Side-chain swaps in a nanobody against pantetheine-phosphate adenylyltransferase

The target was pantetheine-phosphate adenylyltransferase from Massilicoli timonensis.

Target sequence: MIVYPGTFDPITKGHMELIARAAAQFQEVVVLVMENPAKTCLFSVEERIEMIDHAISGFPNVRVTSGSGLAVQAVQQLGATMMLRGLRSAADFALEETLARNNAHLAPQVETIWMLANAETAFISSSAVKEVLHCGGKIDGYVDAHVKAKLLEKNAHQRI

Starting nanobody, numbered sequentially rather than by an antibody scheme: QVQLQESGGGLVQAGGSLRLSCAASGNGDRIYAMGWYRQAPGKEREFVASIVFFGRTKYADSVKGRFTISRDNAKNTVYLQMNSLKPEDTAVYYCAVSRTVRLRRASYVDYWGQGTQVTVSS

Predicted structure:
């Protein structure tokens, strides 16, 4: 079992590319939506779980849940020893190295496994999706159709 | 820890109806899916129905159109309305809950009820 923690606000094609590759390599993948009451998210935890559940419907060995507090401790509470992180660039590695060293100190039984994003999806982030949508750009290349519908619904309420 | 309290089993004639209930109590884990499995004598435990917190339902093919699952989120209680019961529906019915939104695999069940007997006479 490998656990993929993140905010997923919302889940993107970049996330799904990593999830699909992890599902091919590991017996089970758990997508872990991190709850942070201090962080302003566009979608509730429940909305994010619903969108991820829809996106993973084709992967019988992938499931989704939520957790709070330190991501590495939430991974331990699921009974896992492996945590997946994505790398899109060298700047990501510098930040992820520091995070992985702190997590190894906090939870020595949890190994950080990095996966290098494919070049075709490396530009995709939840922040990029929200910025492109805010500026009136097309988001079809960033998110699936279900997530696009949810984003458009949320954006229409905010315009009014 | 989550504790599950099942009720509503019993003996009924073929074509009859029963309503099962299962209340989840306790502290700690968020429960995202609730549902039912059943086990007939000499058979493996099989999925019957599930409902997730946002309302999506799933049914085994053998019960579609006859069984209806519902949930009261405020009471953390799941219900199974079983109509047009057949002798092959005779089994022990187990309440099942998960911290994930998937229940179709027994390995995803985090907590099991004690089971309630349903007997359908011909």

All structures and binding outcomes here were computed, and none was measured.

1. The first swap was Y108W, in CDR3. Judged against the starting nanobody, the variant's predicted hold on the target was firmer. Y108 had packed against target R63 and hydrogen-bonded to the backbone of target P60. Tryptophan kept the packing but bonded to target E28 instead, and its ring NH probably found a better partner in that carboxylate. The variant became the parent, the design on which further swaps were made.

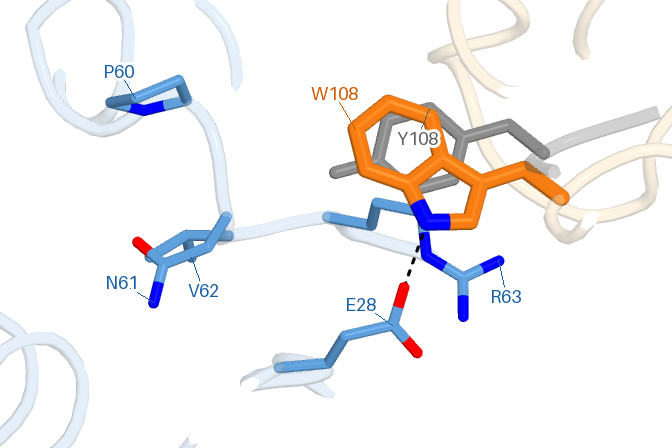
Y108W beside target E28, P60 and R63, with the old side chain gray, the new one orange and target residues blue. Here and below, any dashes link polar atoms that lie close in one sampled model; a bond that most other predictions lack is treated as absent in the text.

2. For R56E, in CDR2, the prediction was that binding went down. R56 had formed a salt bridge with target D53, whereas glutamate set one negative charge beside another. Binder V101 also lost its packing and backbone hydrogen bond with target V64, suggesting that the repulsion disturbed CDR3 too. The parent kept R56.

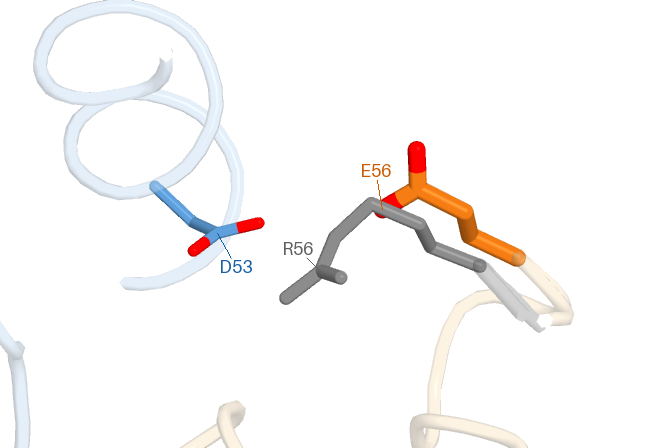
R56E beside target D53.

3. With F54R, in CDR2, set against the parent, the variant was predicted to bind far more weakly. F54 had rested against the target's helical residues E50 and D53. Arginine might seem a natural partner for two acids, but the variant could not be placed reliably on the target. That left no new contacts to interpret, though the loss of the aromatic ring was a plausible cause. The swap was dropped.

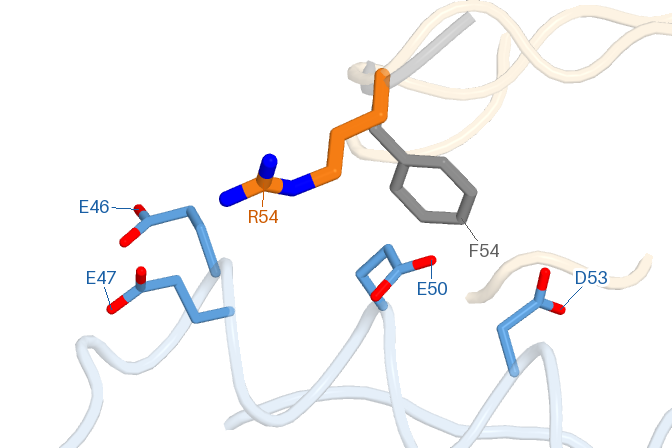
F54R laid onto the parent's pose, near target E46, E50 and D53.

4. The variant carrying Y32F, R99K, R102K and S107I was expected to bind far more weakly than the parent. In CDR1, Y32 had hydrogen-bonded to target S66. In CDR3, R99 had made a backbone hydrogen bond to target T65, S107 had grazed target E28, and R102 had bonded to the target's D53 side chain and I56, F59 and V62 backbone. No dependable complex emerged, and no single swap could be blamed. The parent stood.

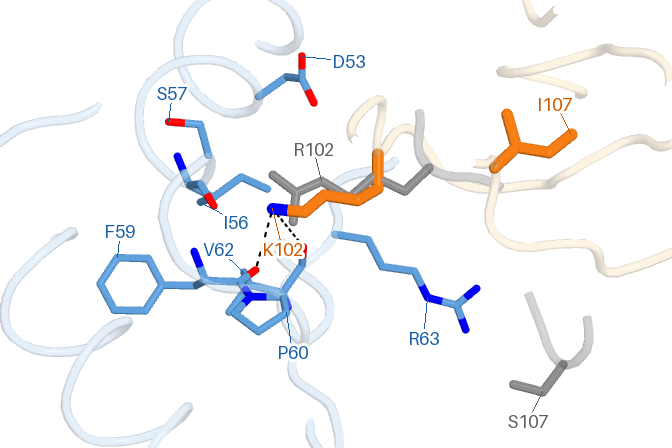
R102K and S107I, with target D53, I56, F59 and V62.

5. Compared with the parent, the F54Y variant had a firmer modelled hold. Tyrosine preserved the ring's packing against target E50 and D53 and added a hydrogen bond to D53. Read alongside step 3, this suggested that the position suited an aromatic ring, with a polar group useful as an addition to it. Y54 was carried forward.

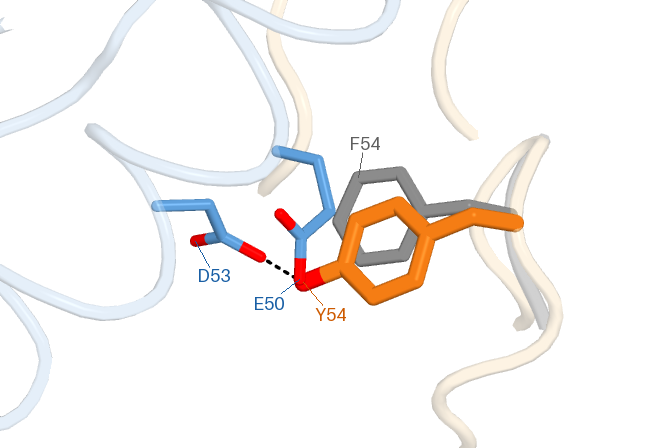
F54Y beside target E50 and D53.

6. The computed call for R99G, T100I, R105Y and W108Y was that binding fell sharply. In the parent, R99 had bonded to target T65, T100 had lain against target R63 and V64, and both R105 and W108 had engaged target E28. The variant had no trustworthy pose. Losing the E28 partners or loosening CDR3 with glycine could have contributed, but the effects were inseparable. None was kept.

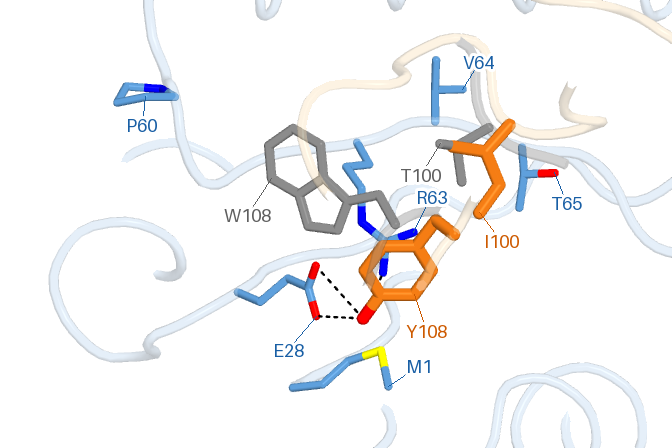
W108Y and T100I, with target E28, R63, V64 and T65.

7. Y32F, R56K, T100I and R102E went up against the parent together, and the variant bound far more weakly in the prediction. F32 still packed against target I49 and S66 but lacked the hydroxyl that had bonded to S66. K56 only brushed target D53, losing the salt bridge, and I100 touched target R63 but no longer V64. E102 also stayed against R63 but gave up arginine's hydrogen bonds to the target backbone. The combined polar losses probably outweighed new packing between binder R30 and target E35. The parent was unchanged.

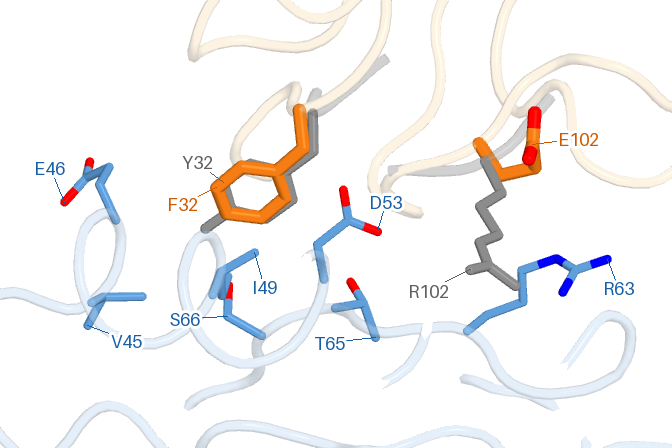
Y32F and R102E, with target I49, D53, R63 and S66.

8. With R30S, R56N, R102Y and R105P, the expectation was much weaker binding than the parent's. R30 had formed salt bridges with target E35 and E46, R56 with target D53, and R105 with target E28, while R102 had bonded to the target backbone. Removing so much positive charge opposite these acids was a likely cause, although the variant's placement was too uncertain to confirm it. The swaps were discarded.

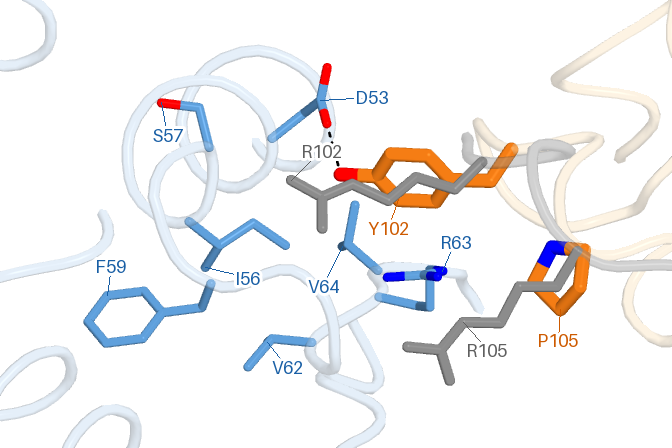
R102Y and R105P, with target D53, I56, F59 and R63.

9. V101T, in CDR3, gave a firmer predicted grip than the parent's. Valine had packed against target D53 and V64, with a backbone-to-backbone hydrogen bond to V64. Threonine, similar in size and branching, retained all of this and added a hydrogen bond to D53. Offering the carboxylate a hydroxyl in place of a methyl group probably explained the gain. T101 joined the parent.

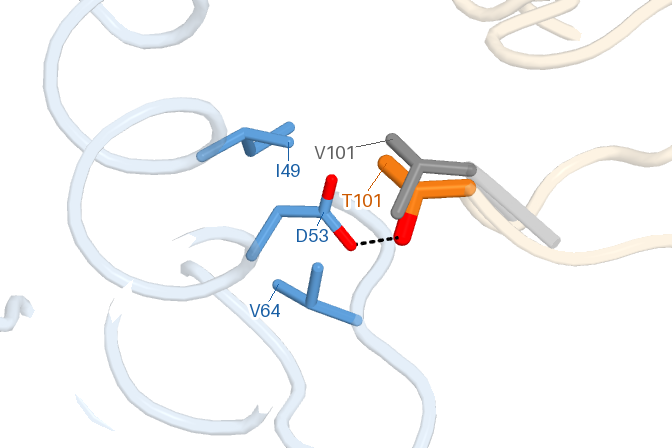
V101T beside target I49, D53 and V64.

10. For R102S, predicted binding was about flat. Arginine had hydrogen-bonded to the backbone of target I56, F59 and V62 and packed against I56 and R63, whereas serine scarcely reached R63. Binder W108 gained packing against target E28 and N61, which may have compensated. A side chain rich in contacts thus appeared dispensable, though the parent kept R102 at this step.

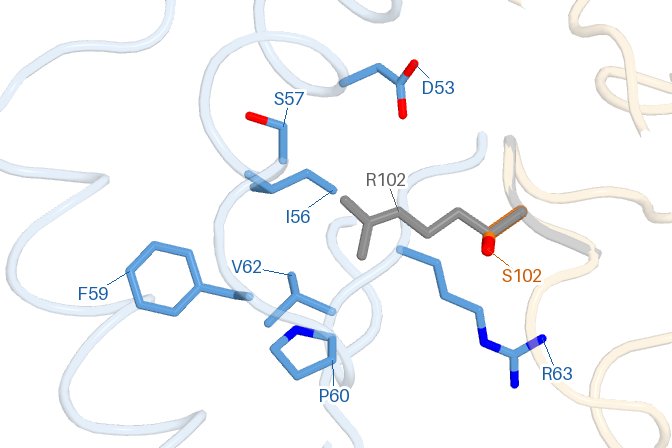
R102S beside target I56, F59, V62 and R63.

11. When G28T, V52L, R102S and R104V were set against the parent, the variant was computed to bind more tightly. Binder positions 28 and 104 made no lasting target contact before or after, L52 came just within reach of target D53, and S102 again skimmed target R63. Elsewhere, T100 gained a hydrogen bond to target R63, T101 gained one to the backbone of target V64, and W108 packed against target E28, while R30 lost its salt bridge to target E46. CDR3 may have settled more snugly, but no one swap could take the credit. All four were carried forward.

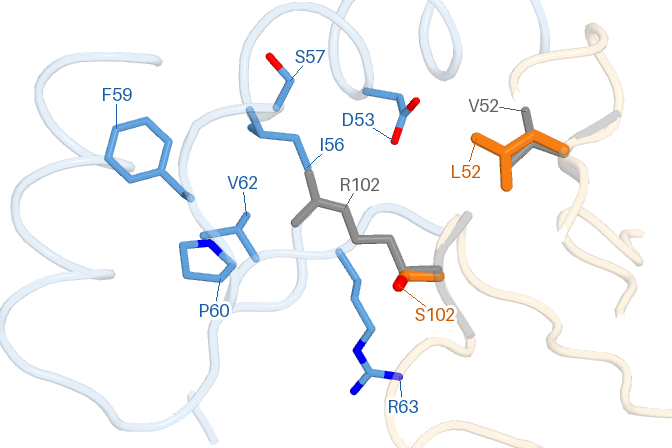
R102S and V52L, with target D53, I56 and R63.

12. The R30Q, R56G, T100N and T101Q variant was expected to bind much more weakly than the new parent. R30 had by then been only marginally in contact, but R56 and T101 had both bonded to target D53, and T100 to target R63. No reliable binding arrangement was found, so disruption around D53 and R63 remained an inference. The parent was retained.

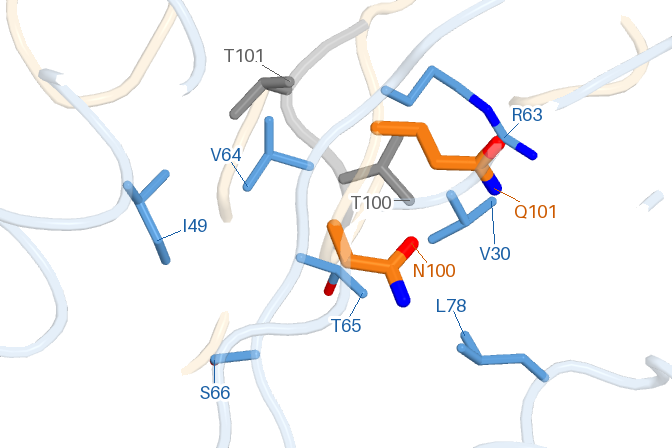
T101Q and T100N laid onto the parent's pose, near target R63, V64 and T65.

13. With F53L, R99G, T100K and T101I, the modelled hold was far looser than the parent's. Binder F53 had covered target E46 and I49, and binder residues 99 to 101 had run along the target strand from R63 to T65. Lysine could have been repelled by R63, and isoleucine had no hydroxyl for target D53, but without a credible pose neither explanation could be checked. None of these was kept.

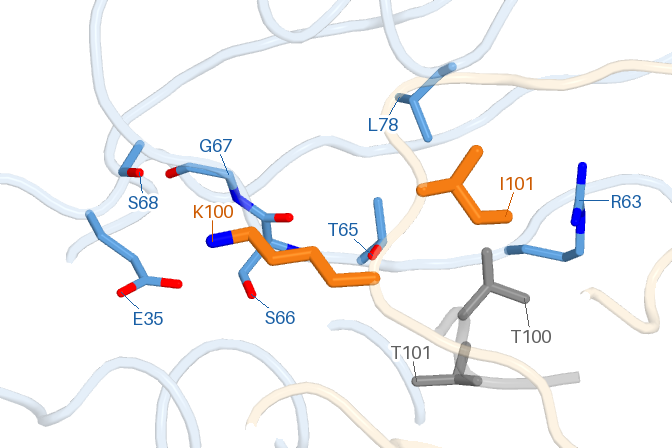
T101I and T100K laid onto the parent's pose, near target R63, T65 and S66.

14. The prediction for Y32L, R56D, T101L and W108F was that binding dropped steeply. Each swap removed a polar group that had bonded to the target: Y32 to S66, R56 and T101 to D53, and W108 to E28. Aspartate may also have repeated the repulsion of step 2, though the variant's own contacts could not be established. The parent stood.

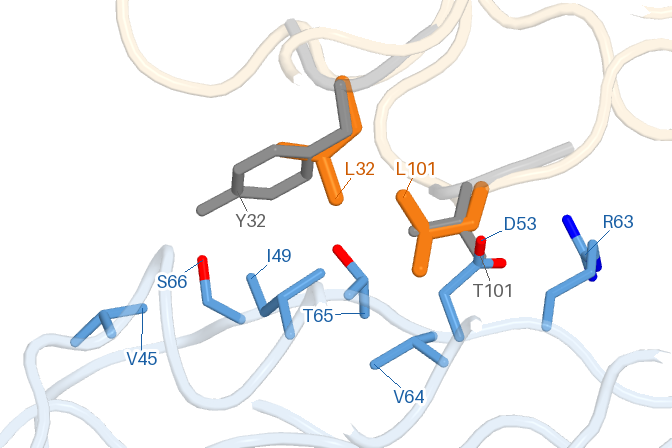
T101L and Y32L laid onto the parent's pose, near target I49, D53, V64 and S66.

15. In the comparison of L52F, in CDR2, with the parent, the variant was predicted to bind far more weakly. Leucine had only grazed target D53. Phenylalanine packed against it, and binder T100 lost its hydrogen bond to target R63. The ring may have crowded an aspartate already surrounded by polar partners, but these modest contact changes did not fully explain so large a loss. L52 stayed.

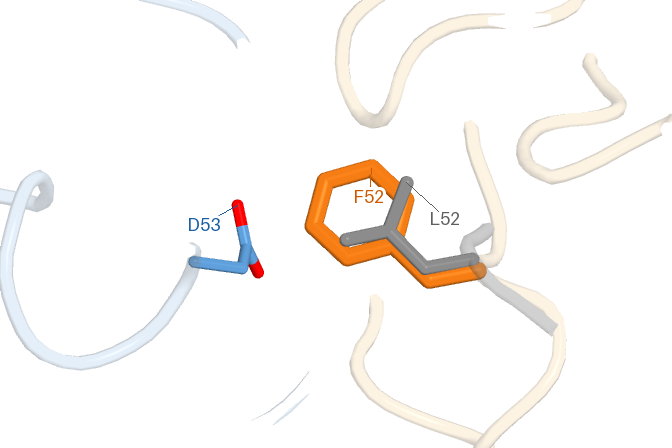
L52F beside target D53.

16. The T101S variant was expected to bind about on par with the parent. Serine kept threonine's packing against target V64 and the hydrogen bonds to its backbone, but lost the contacts with target D53, and binder Y32 no longer packed against target T65. The D53 bond therefore seemed less necessary in this parent than step 9 had suggested, perhaps because the hydroxyl still had a partner in V64. T101 was retained.

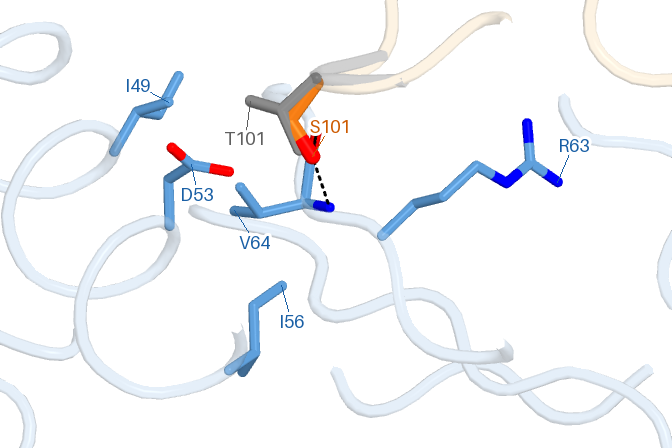
T101S beside target I49, D53 and V64.

The best design was the parent established in step 11, which differed from the start by G28T, V52L, F54Y, V101T, R102S, R104V and Y108W. It was predicted to bind far better than the starting nanobody, and its interface was modelled with confidence.

Final sequence: QVQLQESGGGLVQAGGSLRLSCAASGNTDRIYAMGWYRQAPGKEREFVASILFYGRTKYADSVKGRFTISRDNAKNTVYLQMNSLKPEDTAVYYCAVSRTTSLVRASWVDYWGQGTQVTVSS

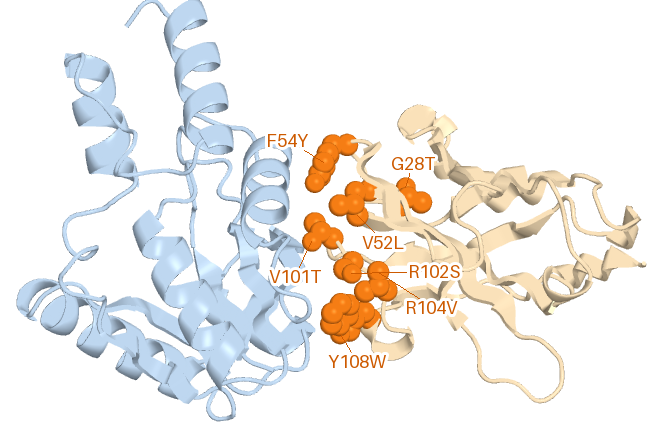
The whole final complex, with the target pale blue, the binder pale orange and the side chains that differ from the start as orange spheres.

The predictions favored a binder that engaged both a helix and the neighboring strands of the target. On the helix, they favored aromatic packing, with binder F53 against target E46 and I49 and binder Y54 against target E50 and D53. Target D53 was well served by a positive charge from R56 and a hydroxyl from Y54. Binder position 101 suited a small hydroxyl-bearing side chain, with threonine and serine about equal.

Along the target strand from R63 to S66, the favored design placed hydrogen bonds from binder T100, T101, R99 and Y32, although positions 32, 53, 99 and 100 were changed only in groups and their individual needs remained uncertain. At binder position 108, tryptophan was preferred to tyrosine, lying against target R63 and bonding to target E28. Binder R105 reached the backbone of target P60, while position 102 did not need its arginine.

The predictions disfavored an acid at binder position 56, arginine in place of the ring at 54, and phenylalanine at 52. They also went strongly against every variant that replaced several of the bonding residues at once.